Researcher: The target is a PadR N-terminal domain-containing transcription regulator from Bacillota.

Target sequence: MPAGGPMTEAMYYILLVLTVPSHGYQIMASVPRASQGRVRMGPGTLYGVLTRMEAERYIEIVDDDGRRKTYAITETGRVALRAETERLQAMLEDQTRWREDTKCLTE

Starting nanobody, numbered sequentially along the chain: QVQLVESGGGLVQSGDSLRLSCTASGRLDEDFALGWYRQAPGKRRELVADILDEEFISYADSVKGRFTISRDNTKDTVYLQMNSLKPEDTAVYYCNALDMETGRDYWGKGTQVTVSS

The predicted pose of the binder on its target:
Amino acid sequence: MPAGGPMTEAMYYILLVLTVPSHGYQIMASVPRASQGRVRMGPGTLYGVLTRMEAERYIEIVDDDGRRKTYAITETGRVALRAETERLQAMLEDQTRWREDTKCLTE
Amino acid sequence: QVQLVESGGGLVQSGDSLRLSCTASGRLDEDFALGWYRQAPGKRRELVADILDEEFISYADSVKGRFTISRDNTKDTVYLQMNSLKPEDTAVYYCNALDMETGRDYWGKGTQVTVSS
Repeated sequence: MPAGGPMTEAMYYILLVLTVPSHGYQIMASVPRASQGRVRMGPGTLYGVLTRMEAERYIEIVDDDGRRKTYAITETGRVALRAETERLQAMLEDQTRWREDTKCLTE
Repeated sequence: QVQLVESGGGLVQSGDSLRLSCTASGRLDEDFALGWYRQAPGKRRELVADILDEEFISYADSVKGRFTISRDNTKDTVYLQMNSLKPEDTAVYYCNALDMETGRDYWGKGTQVTVSS
């Protein structure tokens, strides 16, 4: 979990797609599909982020037969994904509450 | 065990074009992505562009609209067409091959591109 800052969109969608174990090509294809095209990464960028996320233990290699590496989300990664999802939900609720609370001031 | 040989670098004026080529010696299959990185003096190496296939092409923001990457799989060659060159494009350009199966990559020795104003 990054200290002092929110998760990037790339990290969010990588964690989300890795709830299903996947190798690099599958991850690169799944991220735009899961994000409705909003998040796209090229090959080099993807592997840079994967290397960092593995080093930070948000993901792990669950199969490596010397020919293919398969990644999956860790429990640390699942906690981080859940926390970020809750943060985003809270922001949506705040925006709704603020709009309702100030409706008479803008009309 | 992939060896990459870059060519096409040189000294040009601002506004000129150059085309870089990189040919792999060794076995590449469809699961290798090919790309170009650059490193200017005193700076970190940065991705310029990479390509797996027609669906997976990316560019650094600083080069979008000016540079075009393409590959010819029959020759195991990747190209970088660089138009409207600027002095800030001055760098050593490195070819990269990335095995999408393993995440292992291979690097060329680099070719110098110098853009004078």

Modeller: Every structure and outcome here is a computed prediction, with no experiment to confirm it.

Researcher: What does p.Met100Glu, in the binder's CDR3, do?

Modeller: It is predicted to impair binding severely. Met100 lies against the target's Tyr25, Met28, Pro43 and Tyr47, and its backbone hydrogen-bonds to Tyr47. With glutamate, no reliable complex emerges. A charge is probably costly to bury among these largely nonpolar side chains, so methionine stays.

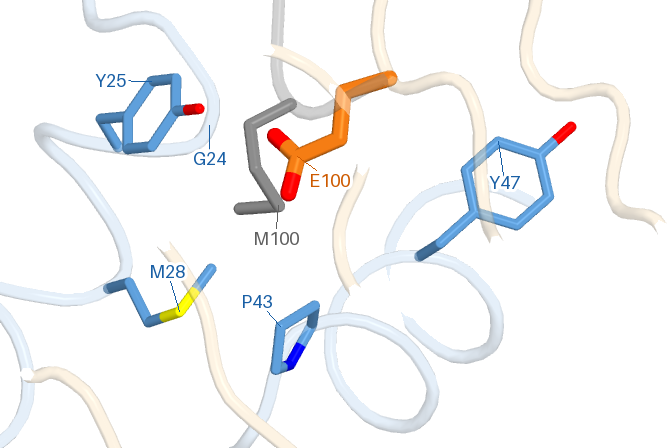
The site of p.Met100Glu by target Tyr25, Met28, Pro43 and Tyr47, with the old side chain gray, the new one orange and target residues blue. Dashes in these pictures mark polar contacts in a single prediction; the text counts only contacts that most of the models share.

Researcher: And p.Thr102Asn, further along that loop?

Modeller: Predicted affinity is higher, and this becomes the working design. Threonine simply rests against the target's Arg67. Asparagine hydrogen-bonds to the backbone of Arg67 and touches Lys69, so its amide seems well placed to grip the target's main chain.

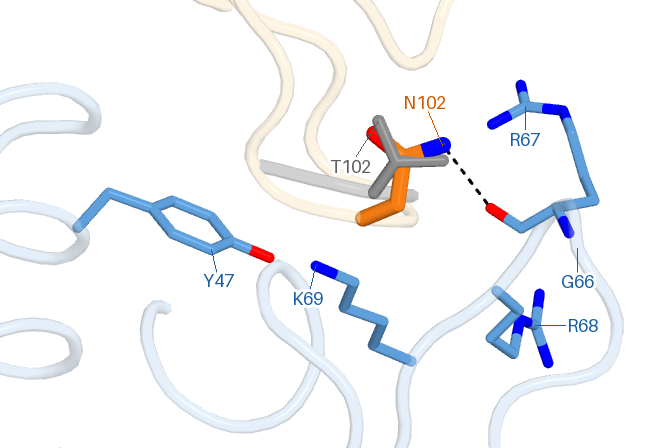
Binder substitution p.Thr102Asn beside target Arg67, Arg68 and Lys69.

Researcher: How does p.Leu98Arg, also in CDR3, fare?

Modeller: It underperforms badly in silico and is set aside. Leucine touches both Pro43 and Tyr47 on the target, whereas arginine reaches only Tyr47. Giving up the nonpolar contact with proline may be costly in this setting.

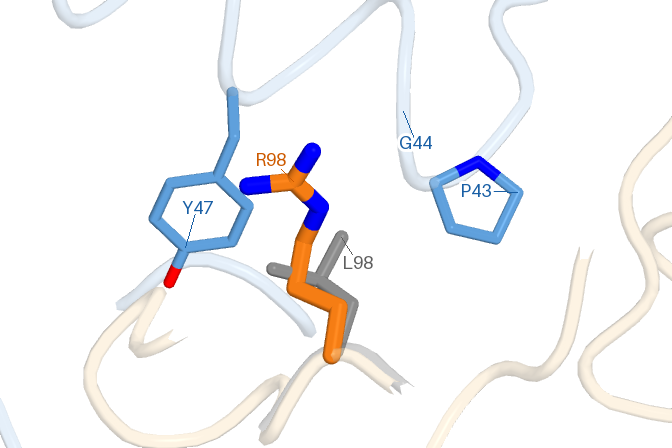
Binder substitution p.Leu98Arg with target Pro43, Gly44 and Tyr47.

Researcher: What about p.Asp50Leu/p.Met100Val, in CDR2 and CDR3?

Modeller: Computed binding goes down sharply, and the variant cannot be placed with confidence. Asp50 ordinarily touches the target's Pro43 and hydrogen-bonds to the backbone of Gly44, a bond leucine's side chain cannot make. Valine is nonpolar like methionine, but shorter and branched. Either substitution could be responsible, and neither is kept.

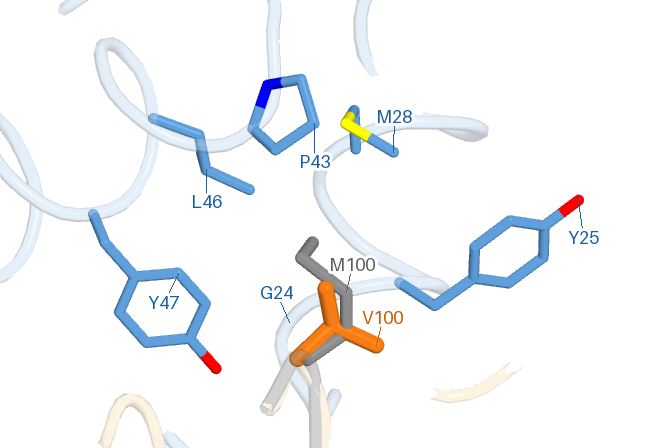
The p.Met100Val substitution near target Tyr25, Met28, Pro43 and Tyr47, with the variant laid onto the earlier design's pose.

Researcher: What happens with p.Leu98Ile?

Modeller: Predicted affinity is lower, so leucine remains. Isoleucine still meets the target's Pro43 and Tyr47, but the binder's Asp50 loses its hydrogen bond to Gly44. Branching closer to the backbone may shift the fit enough to disturb that bond.

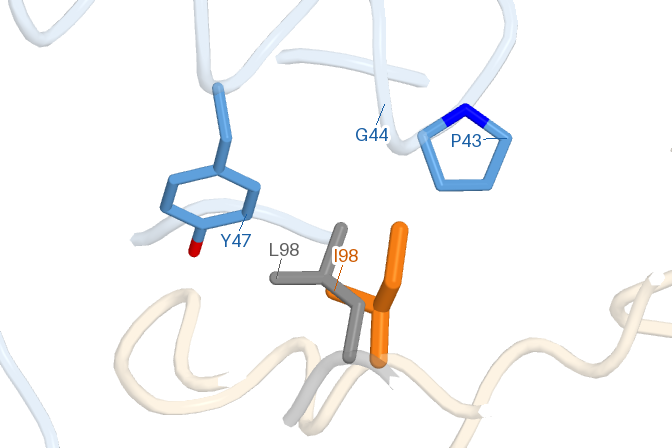
Binder substitution p.Leu98Ile with target Pro43, Gly44 and Tyr47.

Researcher: And p.Glu101Leu, in CDR3?

Modeller: That outperforms the working design in silico and replaces it. Glutamate's salt bridge with the target's Arg68 goes, but leucine keeps the contacts with Arg67 and Arg68, adds His23, and preserves the main-chain hydrogen bond with Lys69. The binder's Met100 also gains contact and a main-chain hydrogen bond with Tyr25. The closer fit appears to be worth more than the charge pair.

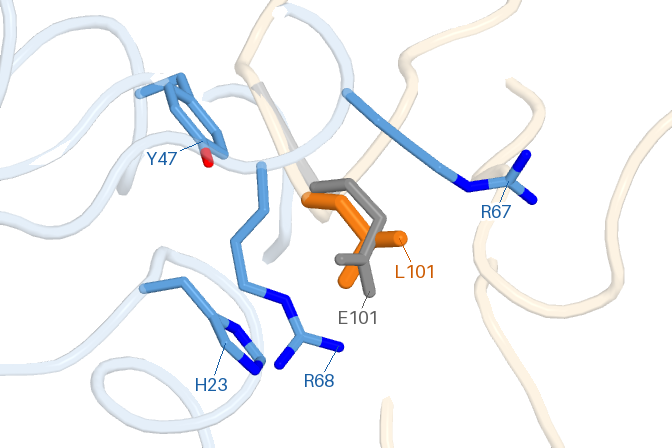
Binder substitution p.Glu101Leu among target His23, Arg67 and Arg68.

Researcher: What does p.Asn102Ile do next door?

Modeller: It is predicted to impair binding greatly, and asparagine is retained. Isoleucine lies against the target's Arg67 and Arg68, but forfeits the hydrogen bond to Arg67's backbone and the contact with Lys69. The binder's Met100 loses its main-chain bond with Tyr25 too. As with threonine, touching Arg67 seems a poor substitute for bonding to it.

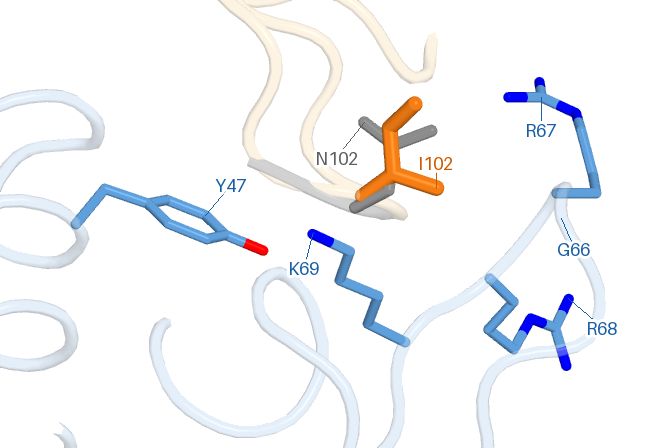
Binder substitution p.Asn102Ile beside target Arg67, Arg68 and Lys69.

Researcher: How about p.Asp50Phe/p.Leu98Tyr?

Modeller: Predicted affinity is far lower, with no dependable binding arrangement, so both are dropped. The original residues each touch the target's Pro43. Aromatic rings could crowd that spot, and phenylalanine cannot reproduce aspartate's bond to Gly44, but the effects cannot be separated.

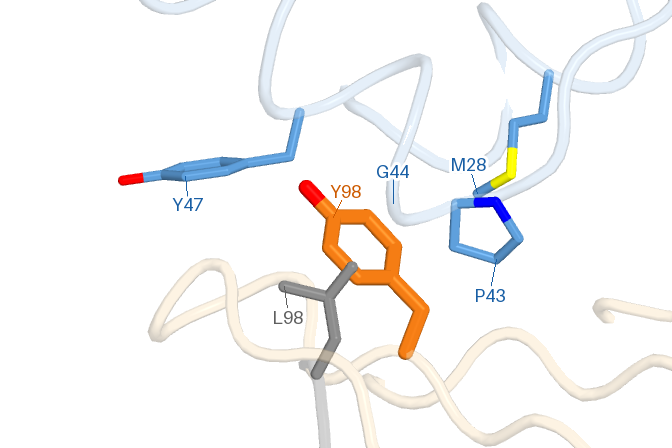
The p.Leu98Tyr substitution near target Pro43, Gly44 and Tyr47.

Researcher: And p.Asp50Gly/p.Leu52Ile, both in CDR2?

Modeller: This variant underperforms by a wide margin in silico, and its placement is uncertain. Glycine removes the side chain that bonds to the target's Gly44, while isoleucine reshapes a residue that nestles against Tyr25 and Met28. Either might loosen CDR2's hold, and the working design stands.

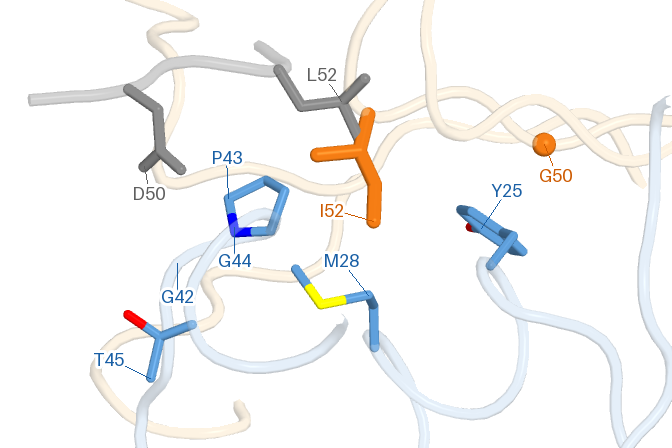
Binder substitutions p.Asp50Gly/p.Leu52Ile with target Tyr25, Met28, Pro43 and Gly44.

Researcher: What comes of p.Asp31Glu, in CDR1?

Modeller: Computed binding is essentially unchanged, and aspartate stays. Both acids only graze the target's Tyr25, so a little extra length with the same charge apparently adds nothing useful.

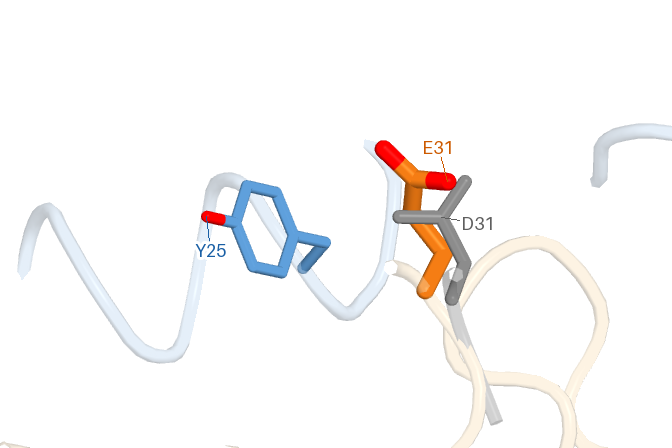
Binder substitution p.Asp31Glu near target Tyr25.

Researcher: What about p.Leu101Arg?

Modeller: Computed binding goes down, so leucine is kept. Arginine maintains the Arg68 contact and the main-chain bond with Lys69, but loses His23 and brings a positive charge close to the target's Arg67. Elsewhere in the binder, Asp29 loses its salt bridge with Arg67 and Met100 its main-chain bond with Tyr25, although Phe56 gains contact with that tyrosine. Charge repulsion plausibly unsettles the loop.

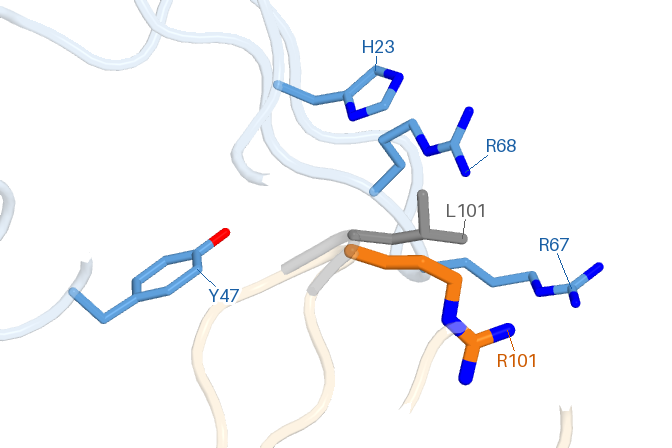
Binder substitution p.Leu101Arg among target His23, Arg67 and Arg68.

Researcher: And p.Ala33Glu/p.Asp50Tyr, in CDR1 and CDR2?

Modeller: Predicted affinity is much lower, and no trustworthy complex forms, so the pair is discarded. Ala33 and Asp50 both sit against the target's Pro43. A new charge and a bulky ring may be hard to accommodate there, though either could do the damage alone.

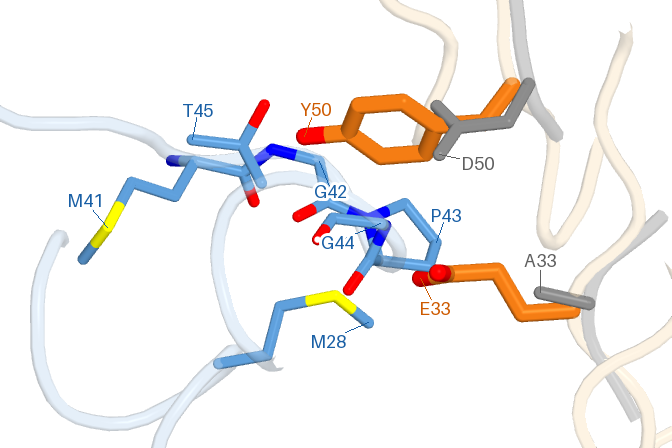
Binder substitutions p.Ala33Glu/p.Asp50Tyr near target Gly42, Pro43 and Gly44, with the variant laid onto the earlier design's pose.

Researcher: How does p.Asp29Gly/p.Ser58Ile, in the same two loops, compare?

Modeller: It is predicted to impair binding heavily and is not carried forward. Serine only brushes the target's Gly42, whereas isoleucine settles against Met41 and Gly42. However, glycine gives up the salt bridge with Arg67, and the binder's Leu52 and Phe56 lose touch with the target's Met28 and Ala29, respectively. The losses seem to outweigh the gain, with neither substitution singled out.

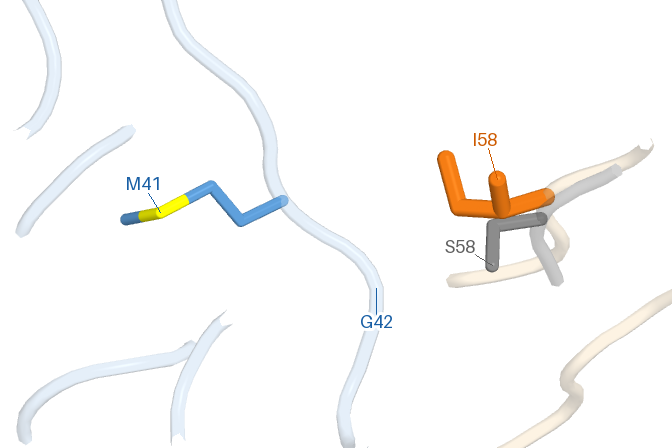
The p.Ser58Ile substitution beside target Met41 and Gly42.

Researcher: What does p.Asp31Tyr/p.Leu98Arg do?

Modeller: Computed binding goes up, making this the working design. Tyr31 rests against the target's Tyr25, which aspartate scarcely reached, and the binder's Phe56 gains contact with Pro32. Arg98 again touches Tyr47 without Pro43.

Researcher: How does that square with p.Leu98Arg on its own?

Modeller: That variant had both Asp31 and Glu101, so the context differs. The new aromatic contact may offset a cost of arginine, or arginine may suit the altered loop. Neither substitution is tested alone in this background, so the credit belongs to the pair.

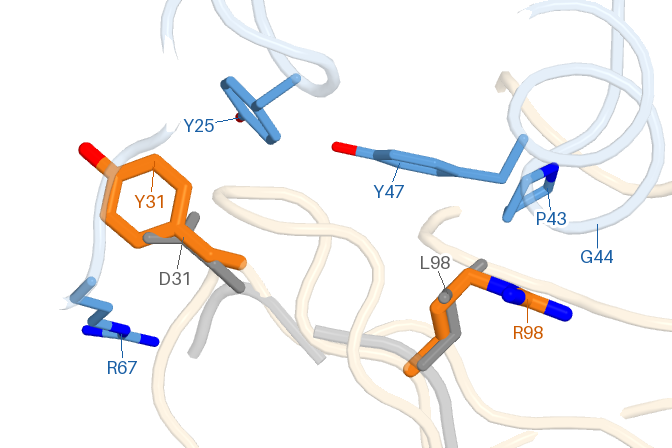
Binder substitutions p.Asp31Tyr/p.Leu98Arg with target Tyr25, Pro43 and Tyr47.

Researcher: What about p.Phe32Glu/p.Gly103Pro, in CDR1 and CDR3?

Modeller: The pair underperforms drastically in silico, with no credible docked structure, and is left behind. Phe32 has only a glancing contact with the target's Arg67, but might support the binder's own loops. Gly103 hydrogen-bonds to the target's Tyr47 through its backbone, which proline would stiffen and deprive of its amide hydrogen. Both explanations remain open.

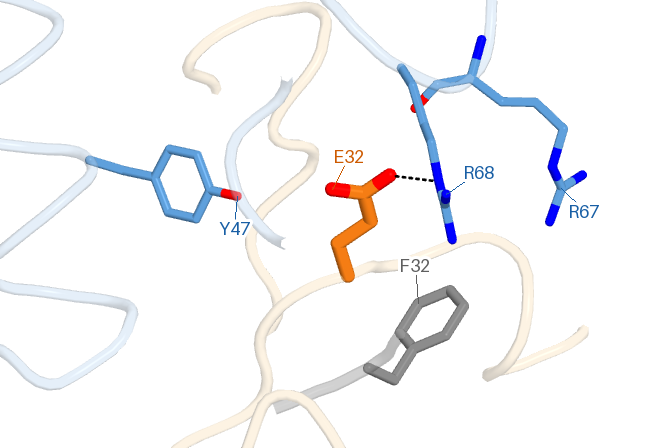
The p.Phe32Glu substitution near target Tyr47, Arg67 and Arg68.

Researcher: And p.Asp50Glu?

Modeller: Predicted affinity is lower, so aspartate stays. Glutamate touches the target's Gly42 and Pro43 but misses the hydrogen bond to Gly44. The binder's Arg98 shifts from Tyr47 to Gly44, while Leu52 loses contact with Met28 and Asn102 no longer nestles against Arg67. Since the charge is the same, side-chain length looks important here.

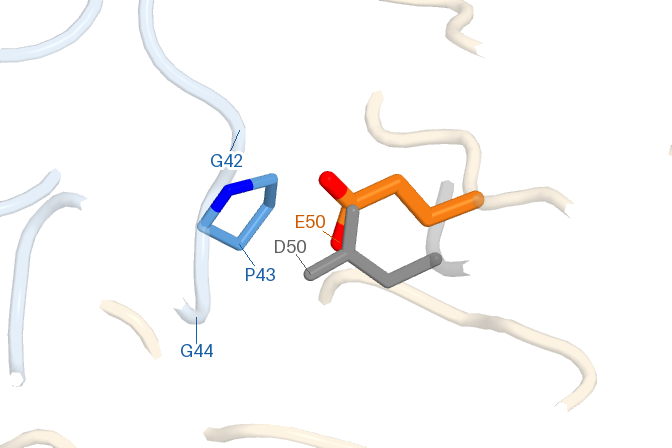
Binder substitution p.Asp50Glu beside target Gly42, Pro43 and Gly44.

Researcher: What does p.Gly103Ala do?

Modeller: Computed binding goes down, and glycine is retained. Alanine touches the target's Tyr47, but the backbone hydrogen bond to it disappears. The binder's Asn102 trades its bond to Arg67's backbone for one to Gly66 and leaves Lys69, while Met100 gains a main-chain bond with Gly24. Even a methyl group seems enough to rearrange this loop unfavorably.

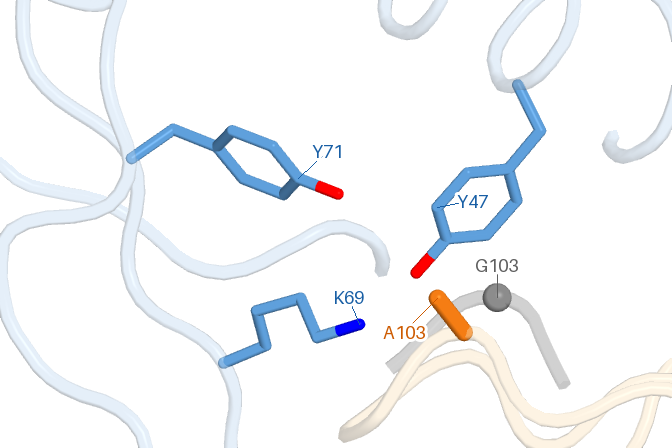
Binder substitution p.Gly103Ala near target Tyr47 and Lys69.

Researcher: Which design comes out best overall?

Modeller: The one carrying p.Asp31Tyr/p.Leu98Arg/p.Glu101Leu/p.Thr102Asn. Its predicted affinity is far higher than the starting nanobody's, and its interface is modelled with confidence.

Final sequence: QVQLVESGGGLVQSGDSLRLSCTASGRLDEYFALGWYRQAPGKRRELVADILDEEFISYADSVKGRFTISRDNTKDTVYLQMNSLKPEDTAVYYCNARDMLNGRDYWGKGTQVTVSS

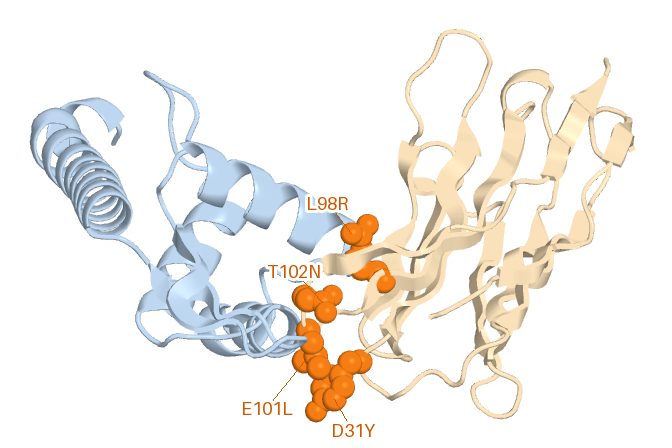
The whole final complex, with the target pale blue, the binder pale orange and side chains that differ from the start as orange spheres.

Researcher: What does this target want from a binder?

Modeller: The predictions favor a nonpolar center with precisely placed hydrogen bonds around it. The binder's Met100 fills the patch formed by the target's Tyr25, Met28, Pro43 and Tyr47, with Ala33, Leu52 and Phe56 covering the same helical surface. Short, polar Asp50 reaches the backbone of Gly44.

Along the target's basic stretch from Arg67 to Lys69, the predictions favor leucine at binder position 101 and a hydrogen-bonding asparagine at 102, while Asp29 and Asp99 form salt bridges with Arg67. Glycine at 103 keeps the backbone bond to Tyr47. Tyr31 and Arg98 are favored as a pair, although arginine alone fares poorly in an earlier background.

The predictions argue against an acid at binder position 100, a positive charge at 101, isoleucine at 98 or 102, a longer acid at 50, and even a small side chain at 103. Every paired change involving Asp50 also does badly, so that residue is best left in place.